# Side-chain changes in a minibinder against HybE

The target is the [NiFe]-hydrogenase assembly chaperone HybE, from Pseudomonadota: MSSENPTTLVERVFSRIAATRMAGLPLNNPALRVEACGFRRWQDLWLGVLIAPWAINLMLLPGGSAAFRRLGPDEARTWTFPSGEYAFRGGEADGLGPYQSCSLFSPAFEFARHADARHAAQVALAVLLEAPSPRRAFLARLLPAVEQV

The starting binder has 94 residues: MKFITEDSTIKDVANAALEKLKSYAKFKKLNEDVFKYYFGEEKANEIFKTLDELAEELDELRKRLEEGEEVIKEAAEVAQEYVDIVNYYTSKPM

Co-folded model of the target and the binder:
Amino acid sequence: MSSENPTTLVERVFSRIAATRMAGLPLNNPALRVEACGFRRWQDLWLGVLIAPWAINLMLLPGGSAAFRRLGPDEARTWTFPSGEYAFRGGEADGLGPYQSCSLFSPAFEFARHADARHAAQVALAVLLEAPSPRRAFLARLLPAVEQV
Amino acid sequence: MKFITEDSTIKDVANAALEKLKSYAKFKKLNEDVFKYYFGEEKANEIFKTLDELAEELDELRKRLEEGEEVIKEAAEVAQEYVDIVNYYTSKPM
């Protein structure tokens, strides 16, 4: 259902992509696996972070919202968050349908351990949704690894 | 290890930029030939020339940060452009 948290579906779809289309590519960080982090409702959409061996991305999923527009392959749309404006690009995957994404780390070689990437994803969502200062809002894109709590 | 927070120093940002530069060096070494295969040599060389220029700019900003200059927004913007370009080309079917 469109109201159901998409974490398991996203992980299933992107784990298949990791095992097929993306398998064996040297842009993959072998320390990372597919994980969907922190998906929550946001403006009638689903907002979360996808960790993959090749990238860490913010993701927006339709969530049943009539306002969600499918973006073409080279099309981008700007979304406004408390921390600022971020350009999201269109994507689509078999079994998931259309989504939009904004890259936080591409490639993701900064992360020696998956737990560091998960922590960075958690920090990125916090920074995105709070507006402390411009310095804080930009640090998520420079983070190499952060403390696990 | 602690989070990068409002307590982070200019030197913490410079260290983060350095790690991004190390990540880029590894990415280029491993993927330059893959890009030539998928995009052709001319396009791949163009992409990496652009990324090399961004990396050089980020390294100069890192040095200024290490000397105490408050160019945090500038460094973050260069890092963001780098990330956006890499994501654009790696998100295409390969």

## The site

The site on HybE combines loops bearing Pro26, Leu27, Asp74, Pro107 and Phe109, a strand bearing Ser103, and helical surfaces around His119 and from Arg135 to Leu142. The binder meets it with helices 1 and 3 and both terminal loops.

All structures and binding outcomes here are computed predictions, not measurements. Each candidate is compared with the parent sequence, meaning the best design so far.

## F3L and V86T

With F3L and V86T, computed binding goes down sharply. In the parent sequence, Phe3 of the N-terminal loop rests against target His119, Val123 and Val146, while binder Val86, in helix 3, covers target Ser106 and Pro107. Leucine gives up the aromatic face, and threonine puts a hydroxyl where a methyl was. Either could weaken packing, but the candidate has no reliable pose to inspect.

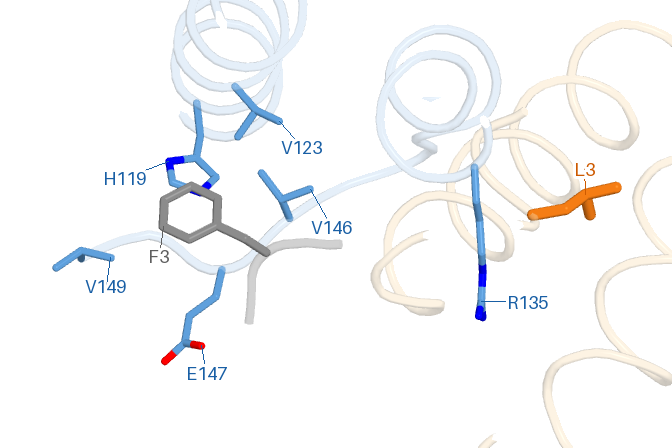
F3L overlaid on the parent pose, with the old side chain gray, the new one orange and target residues, including His119, Val123 and Val146, blue. Each close-up shows one of several predicted models, with close polar atoms joined by dashes; the discussion ignores those that don't recur across predictions.

## F27L, Y38W and K73W

This candidate is far inferior by the score. In binder helix 1, Phe27 sits among target Leu27, Pro107 and Phe109, and binder Tyr38 grazes target Leu25. Lys73, in binder helix 3, lies along target Phe138. No dependable complex emerges, perhaps because leucine underfills the hydrophobic patch or the tryptophans crowd their surroundings.

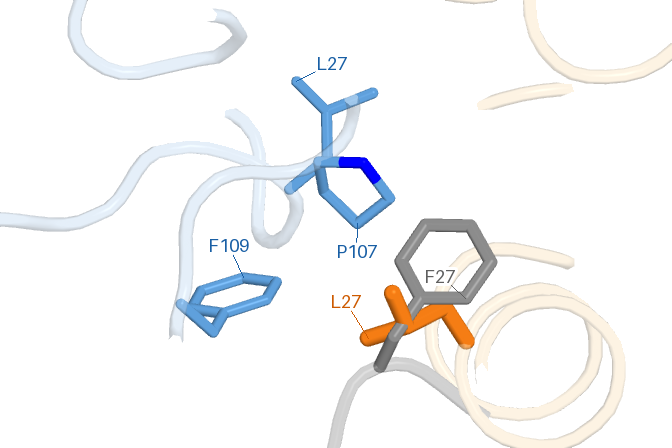
F27L beside target Leu27, Pro107 and Phe109.

## I4E, Y38F and Q80F

The predicted effect is strongly negative. Binder Ile4 originally contacts target Leu139, so glutamate would bring a charge against a nonpolar side chain. Y38F removes a hydroxyl at the rim, and Q80F replaces a helix 3 amide next to target Arg141 with a ring. The misplaced charge is a plausible cause, although the new contacts are uncertain.

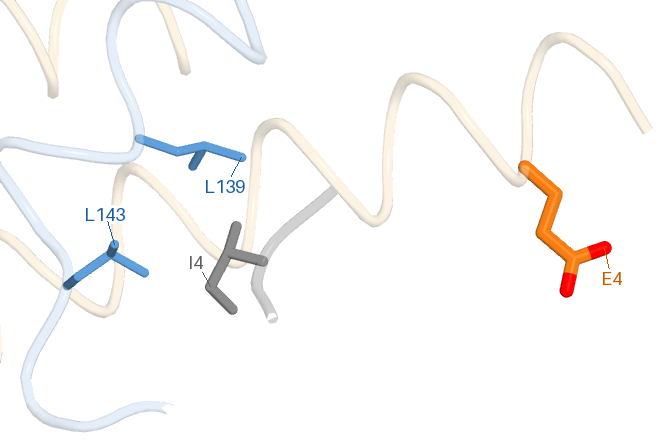
I4E on the parent pose, with target Leu139 and Leu143.

## T9S, F27V and A76S

By the model, this candidate is much less likely to bind, and its placement is unresolved. Binder Thr9 only brushes target Arg135, as binder Ala76 does target Phe138 and Leu142. Suspicion therefore falls on F27V, since valine is probably too short to span target Leu27, Pro107 and Phe109.

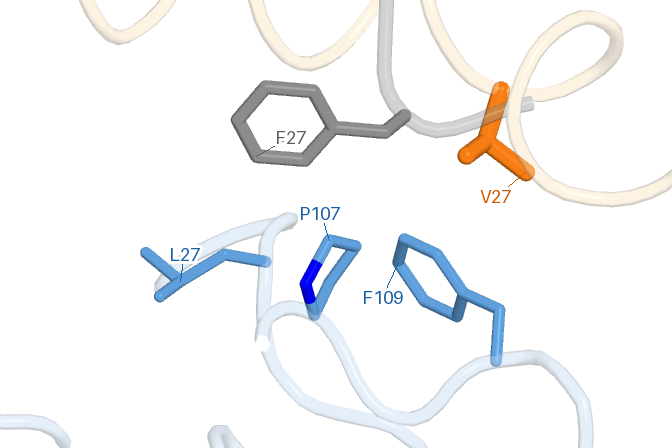
F27V on the parent pose, with target Leu27, Pro107 and Phe109.

## S8G and K92N

Computed binding drops steeply with these two loop changes. Binder Ser8 makes a backbone hydrogen bond to target Arg135, and binder Lys92 forms a salt bridge with target Asp74. Glycine may loosen its loop, while asparagine cannot supply the charge. Without a trustworthy pose, both remain inferences.

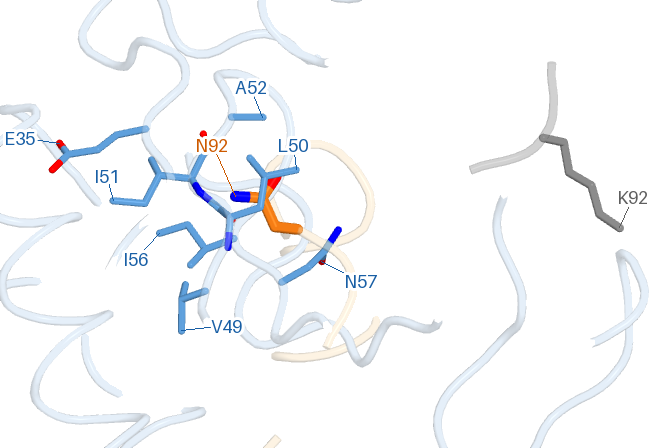
K92N on the parent pose, with target residues including Glu35, Ile56 and Asn57.

## F27W and K92R

The pair is far inferior to the parent sequence by the score. Both changes preserve chemical class, yet the model cannot place the binder with confidence. Tryptophan may be too large for the patch around target Pro107, or arginine may meet target Asp74 with poorer geometry than lysine.

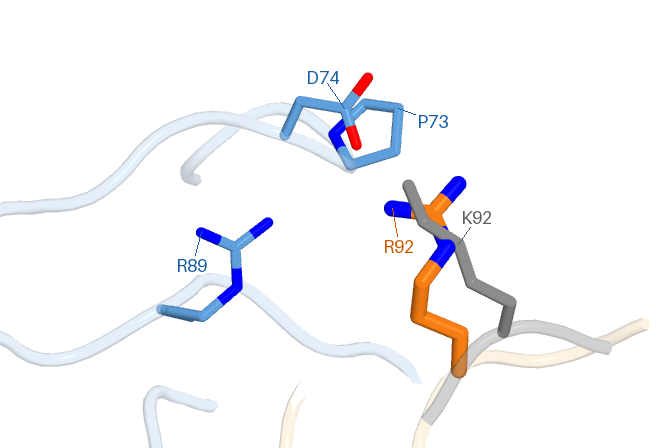
K92R on the parent pose, with target Pro73, Asp74 and Arg89.

## A79T and T90K

These helix 3 changes have a large negative predicted effect and leave no clear binding mode. Binder Ala79 and Thr90 originally touch target Leu142 and Leu27, respectively. A branched polar residue and a long charged one may be poor partners for those leucines.

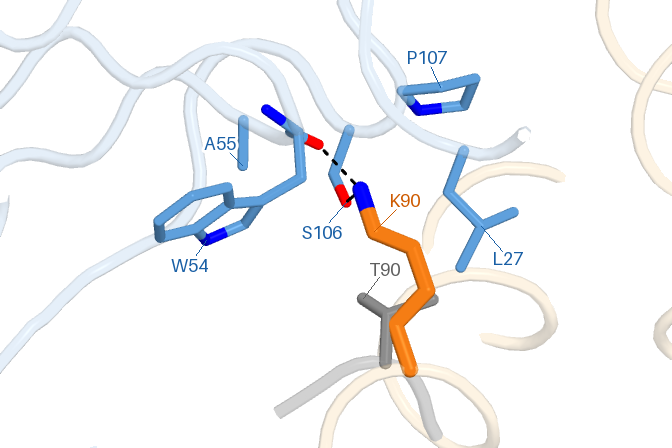
T90K beside target Leu27, Trp54 and Pro107.

## K11E and N31S

With these helix 1 changes, the model finds binding much less likely. Binder Lys11 has no lasting target contact, whereas binder Asn31 hydrogen bonds to the backbone of target Pro26 and Leu27. The new arrangement is uncertain, but serine may fall short of that backbone. An indirect effect of the charge reversal is also possible.

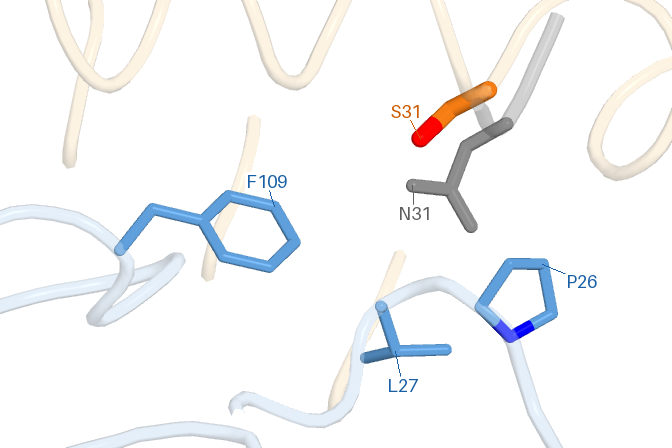
N31S on the parent pose, with target Pro26, Leu27 and Phe109.

## I4V, N31D and K92V

Computed binding falls a long way, and no credible pose remains. I4V shortens the side chain facing target Leu139, and K92V removes the charge paired with target Asp74. N31D keeps the shape of asparagine but loses its hydrogen bond donor, which the target backbone may require.

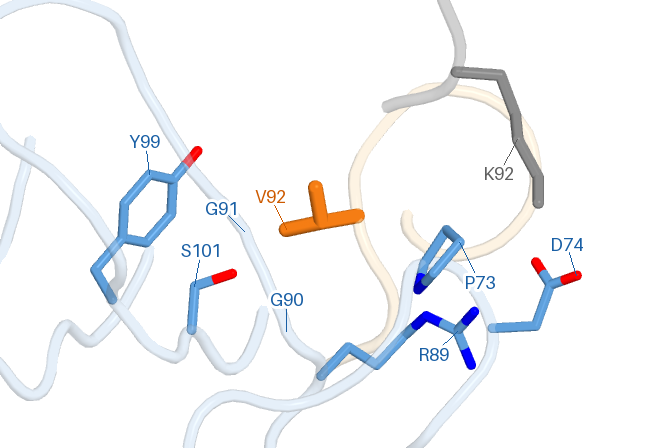
K92V on the parent pose, with target Pro73, Asp74 and Arg89.

## M1F, F3L and E6Y

By the score, this N-terminal variant is greatly inferior. Binder Met1 starts without a stable partner, but F3L again removes the ring beside target His119, and E6Y forfeits a salt bridge to target Arg136. Either loss could explain why the model finds no convincing complex.

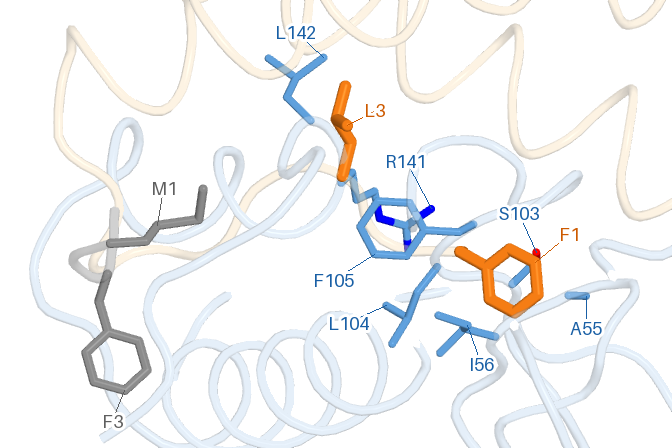
M1F and F3L on the parent pose, with target Phe105, Arg141 and Leu142.

## A16F and T90V

The predicted effect is about neutral. In binder helix 1, Ala16 touches target Leu142, but the larger Phe16 finds no consistent partner. Binder Val90, shaped like threonine but nonpolar, keeps target Leu27 and adds Trp54.

The pose also shifts. Binder Phe3 trades target Val146 for Phe105, binder Asn87 gains packing against target Ser106, and binder Lys73 leaves target Phe138. Gains and losses may cancel, and neither change is kept.

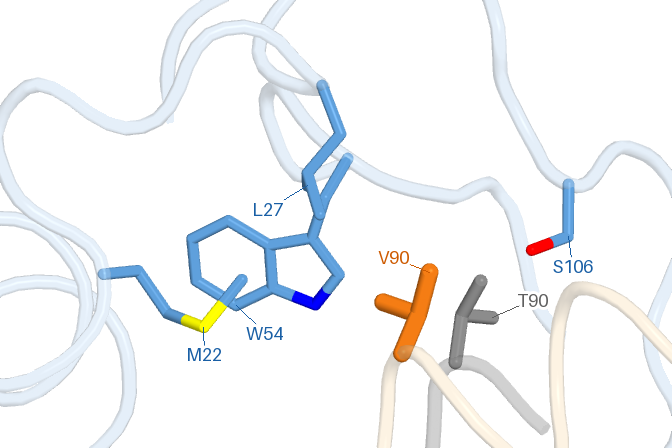
T90V beside target Met22, Leu27, Trp54 and Ser106.

## M1V, E6K and K92Q

This candidate is far less likely to bind, by the model, and cannot be positioned reliably. M1V alters a residue with no regular contact. The other changes look more costly: E6K would set a positive charge against target Arg136, and K92Q neutralizes the partner of target Asp74. The starting binder is still the parent sequence.

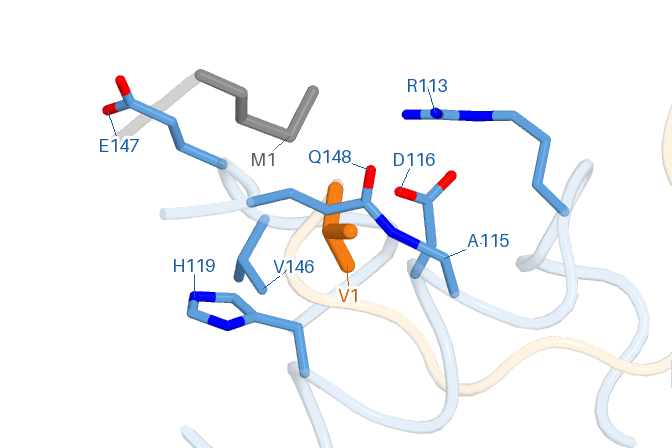
M1V on the parent pose, with target Asp116, His119 and Val146.

## E19L and A76V

Computed binding goes up greatly. In binder helix 1, Glu19 has no persistent contact, while Leu19 lightly touches target Pro144. In binder helix 3, Ala76 only skims target Phe138 and Leu142, while its replacement, valine, packs against target Leu139.

Elsewhere, binder Met1 reaches target Asp116, and binder Glu70 forms a salt bridge with target Arg135. Binder Ala16 and Tyr82 lose target Leu142 and Pro107, respectively. Added nonpolar surface plausibly suits this hydrophobic stretch of HybE, although neither change can be credited alone. Both enter the new parent sequence.

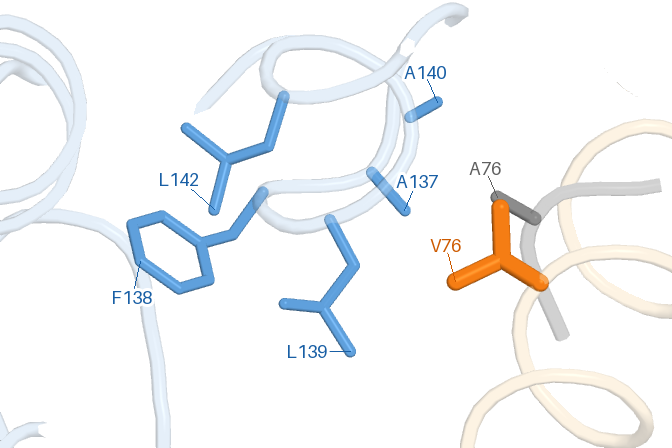
A76V beside target Phe138, Leu139 and Leu142.

## F3I and L19R

Against the updated parent sequence, the predicted effect is severely negative, with no secure pose. Binder Phe3 now lies against target His119, Ala120 and Val123, a surface that branched isoleucine may cover poorly. L19R also introduces a long, charged side chain near nonpolar target Pro144. Both changes are dropped.

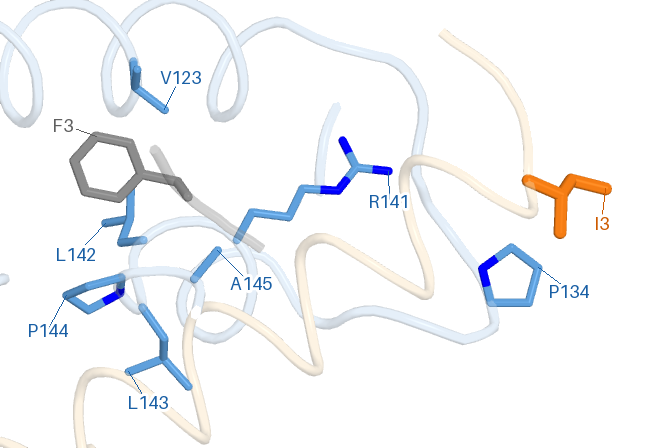
F3I on the parent pose, with target Val123, Leu143 and Pro144.

## I4L, Y82I and V83S

This candidate is superior by the score. In the current parent sequence, Ile4 merely grazes target Leu143 and Ala145, whereas binder Leu4 nestles against target Leu139, Leu142 and Ala145. Branching farther from the backbone may give a better fit.

In helix 3, binder Ile82 gains a faint contact with target Ser106 that tyrosine lacks, while binder Ser83 meets target Ser103 and Ser106 more lightly than valine does. Binder Asn87 exchanges a backbone hydrogen bond with target Ser106 for a side-chain one, and binder Lys92 loses a backbone hydrogen bond to target Arg21. The individual effects cannot be separated, and all three changes are carried forward.

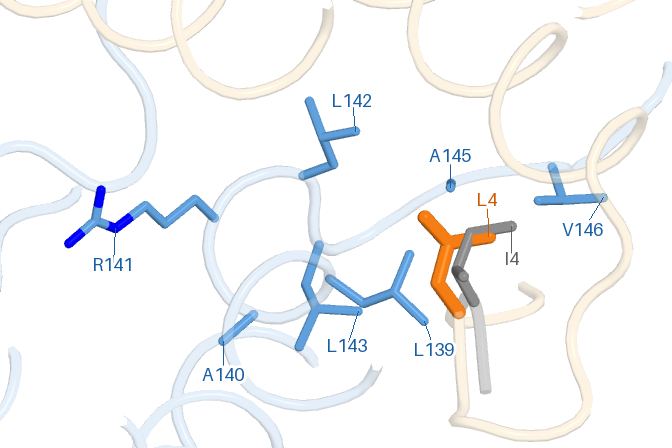
I4L beside target Leu139, Leu142 and Ala145.

## The resulting sequence

The best design combines I4L, E19L, A76V, Y82I and V83S. It is far superior to the start by the score, and its interface is predicted with confidence.

Its sequence is: MKFLTEDSTIKDVANAALLKLKSYAKFKKLNEDVFKYYFGEEKANEIFKTLDELAEELDELRKRLEEGEEVIKEAVEVAQEISDIVNYYTSKPM

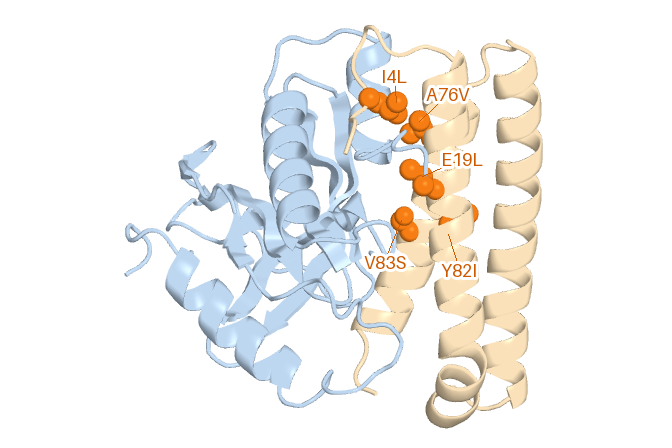
The final complex, with the target pale blue, the binder pale orange and side chains that differ from the start as orange spheres.

## What HybE wants from a binder

The predictions favor nonpolar side chains of fitting size. Binder Phe3 lies against target His119, Ala120, Leu143 and Pro144, and binder Phe27 against target Leu27, Pro107 and Phe109. Binder Leu4, Ala16, Leu19 and Val76 line the target stretch from Phe138 to Ala145, while binder Val86 covers target Ser106 and Pro107. Binder position 90 appears to accept threonine or valine.

The favored designs also retain specific polar partners. Binder Asn31 hydrogen bonds to the backbone of target Pro26 and Leu27, and binder Asn87 to target Asn57 and Ser106. Binder Glu6 and Lys92 pair with target Arg136 and Asp74, respectively.

The predictions argue against replacing either of those phenylalanines, altering binder Asn31, disturbing the two salt bridges, or putting charge at binder positions 4, 19 and 90. Because every candidate combines changes, these preferences are inferred from patterns across the series.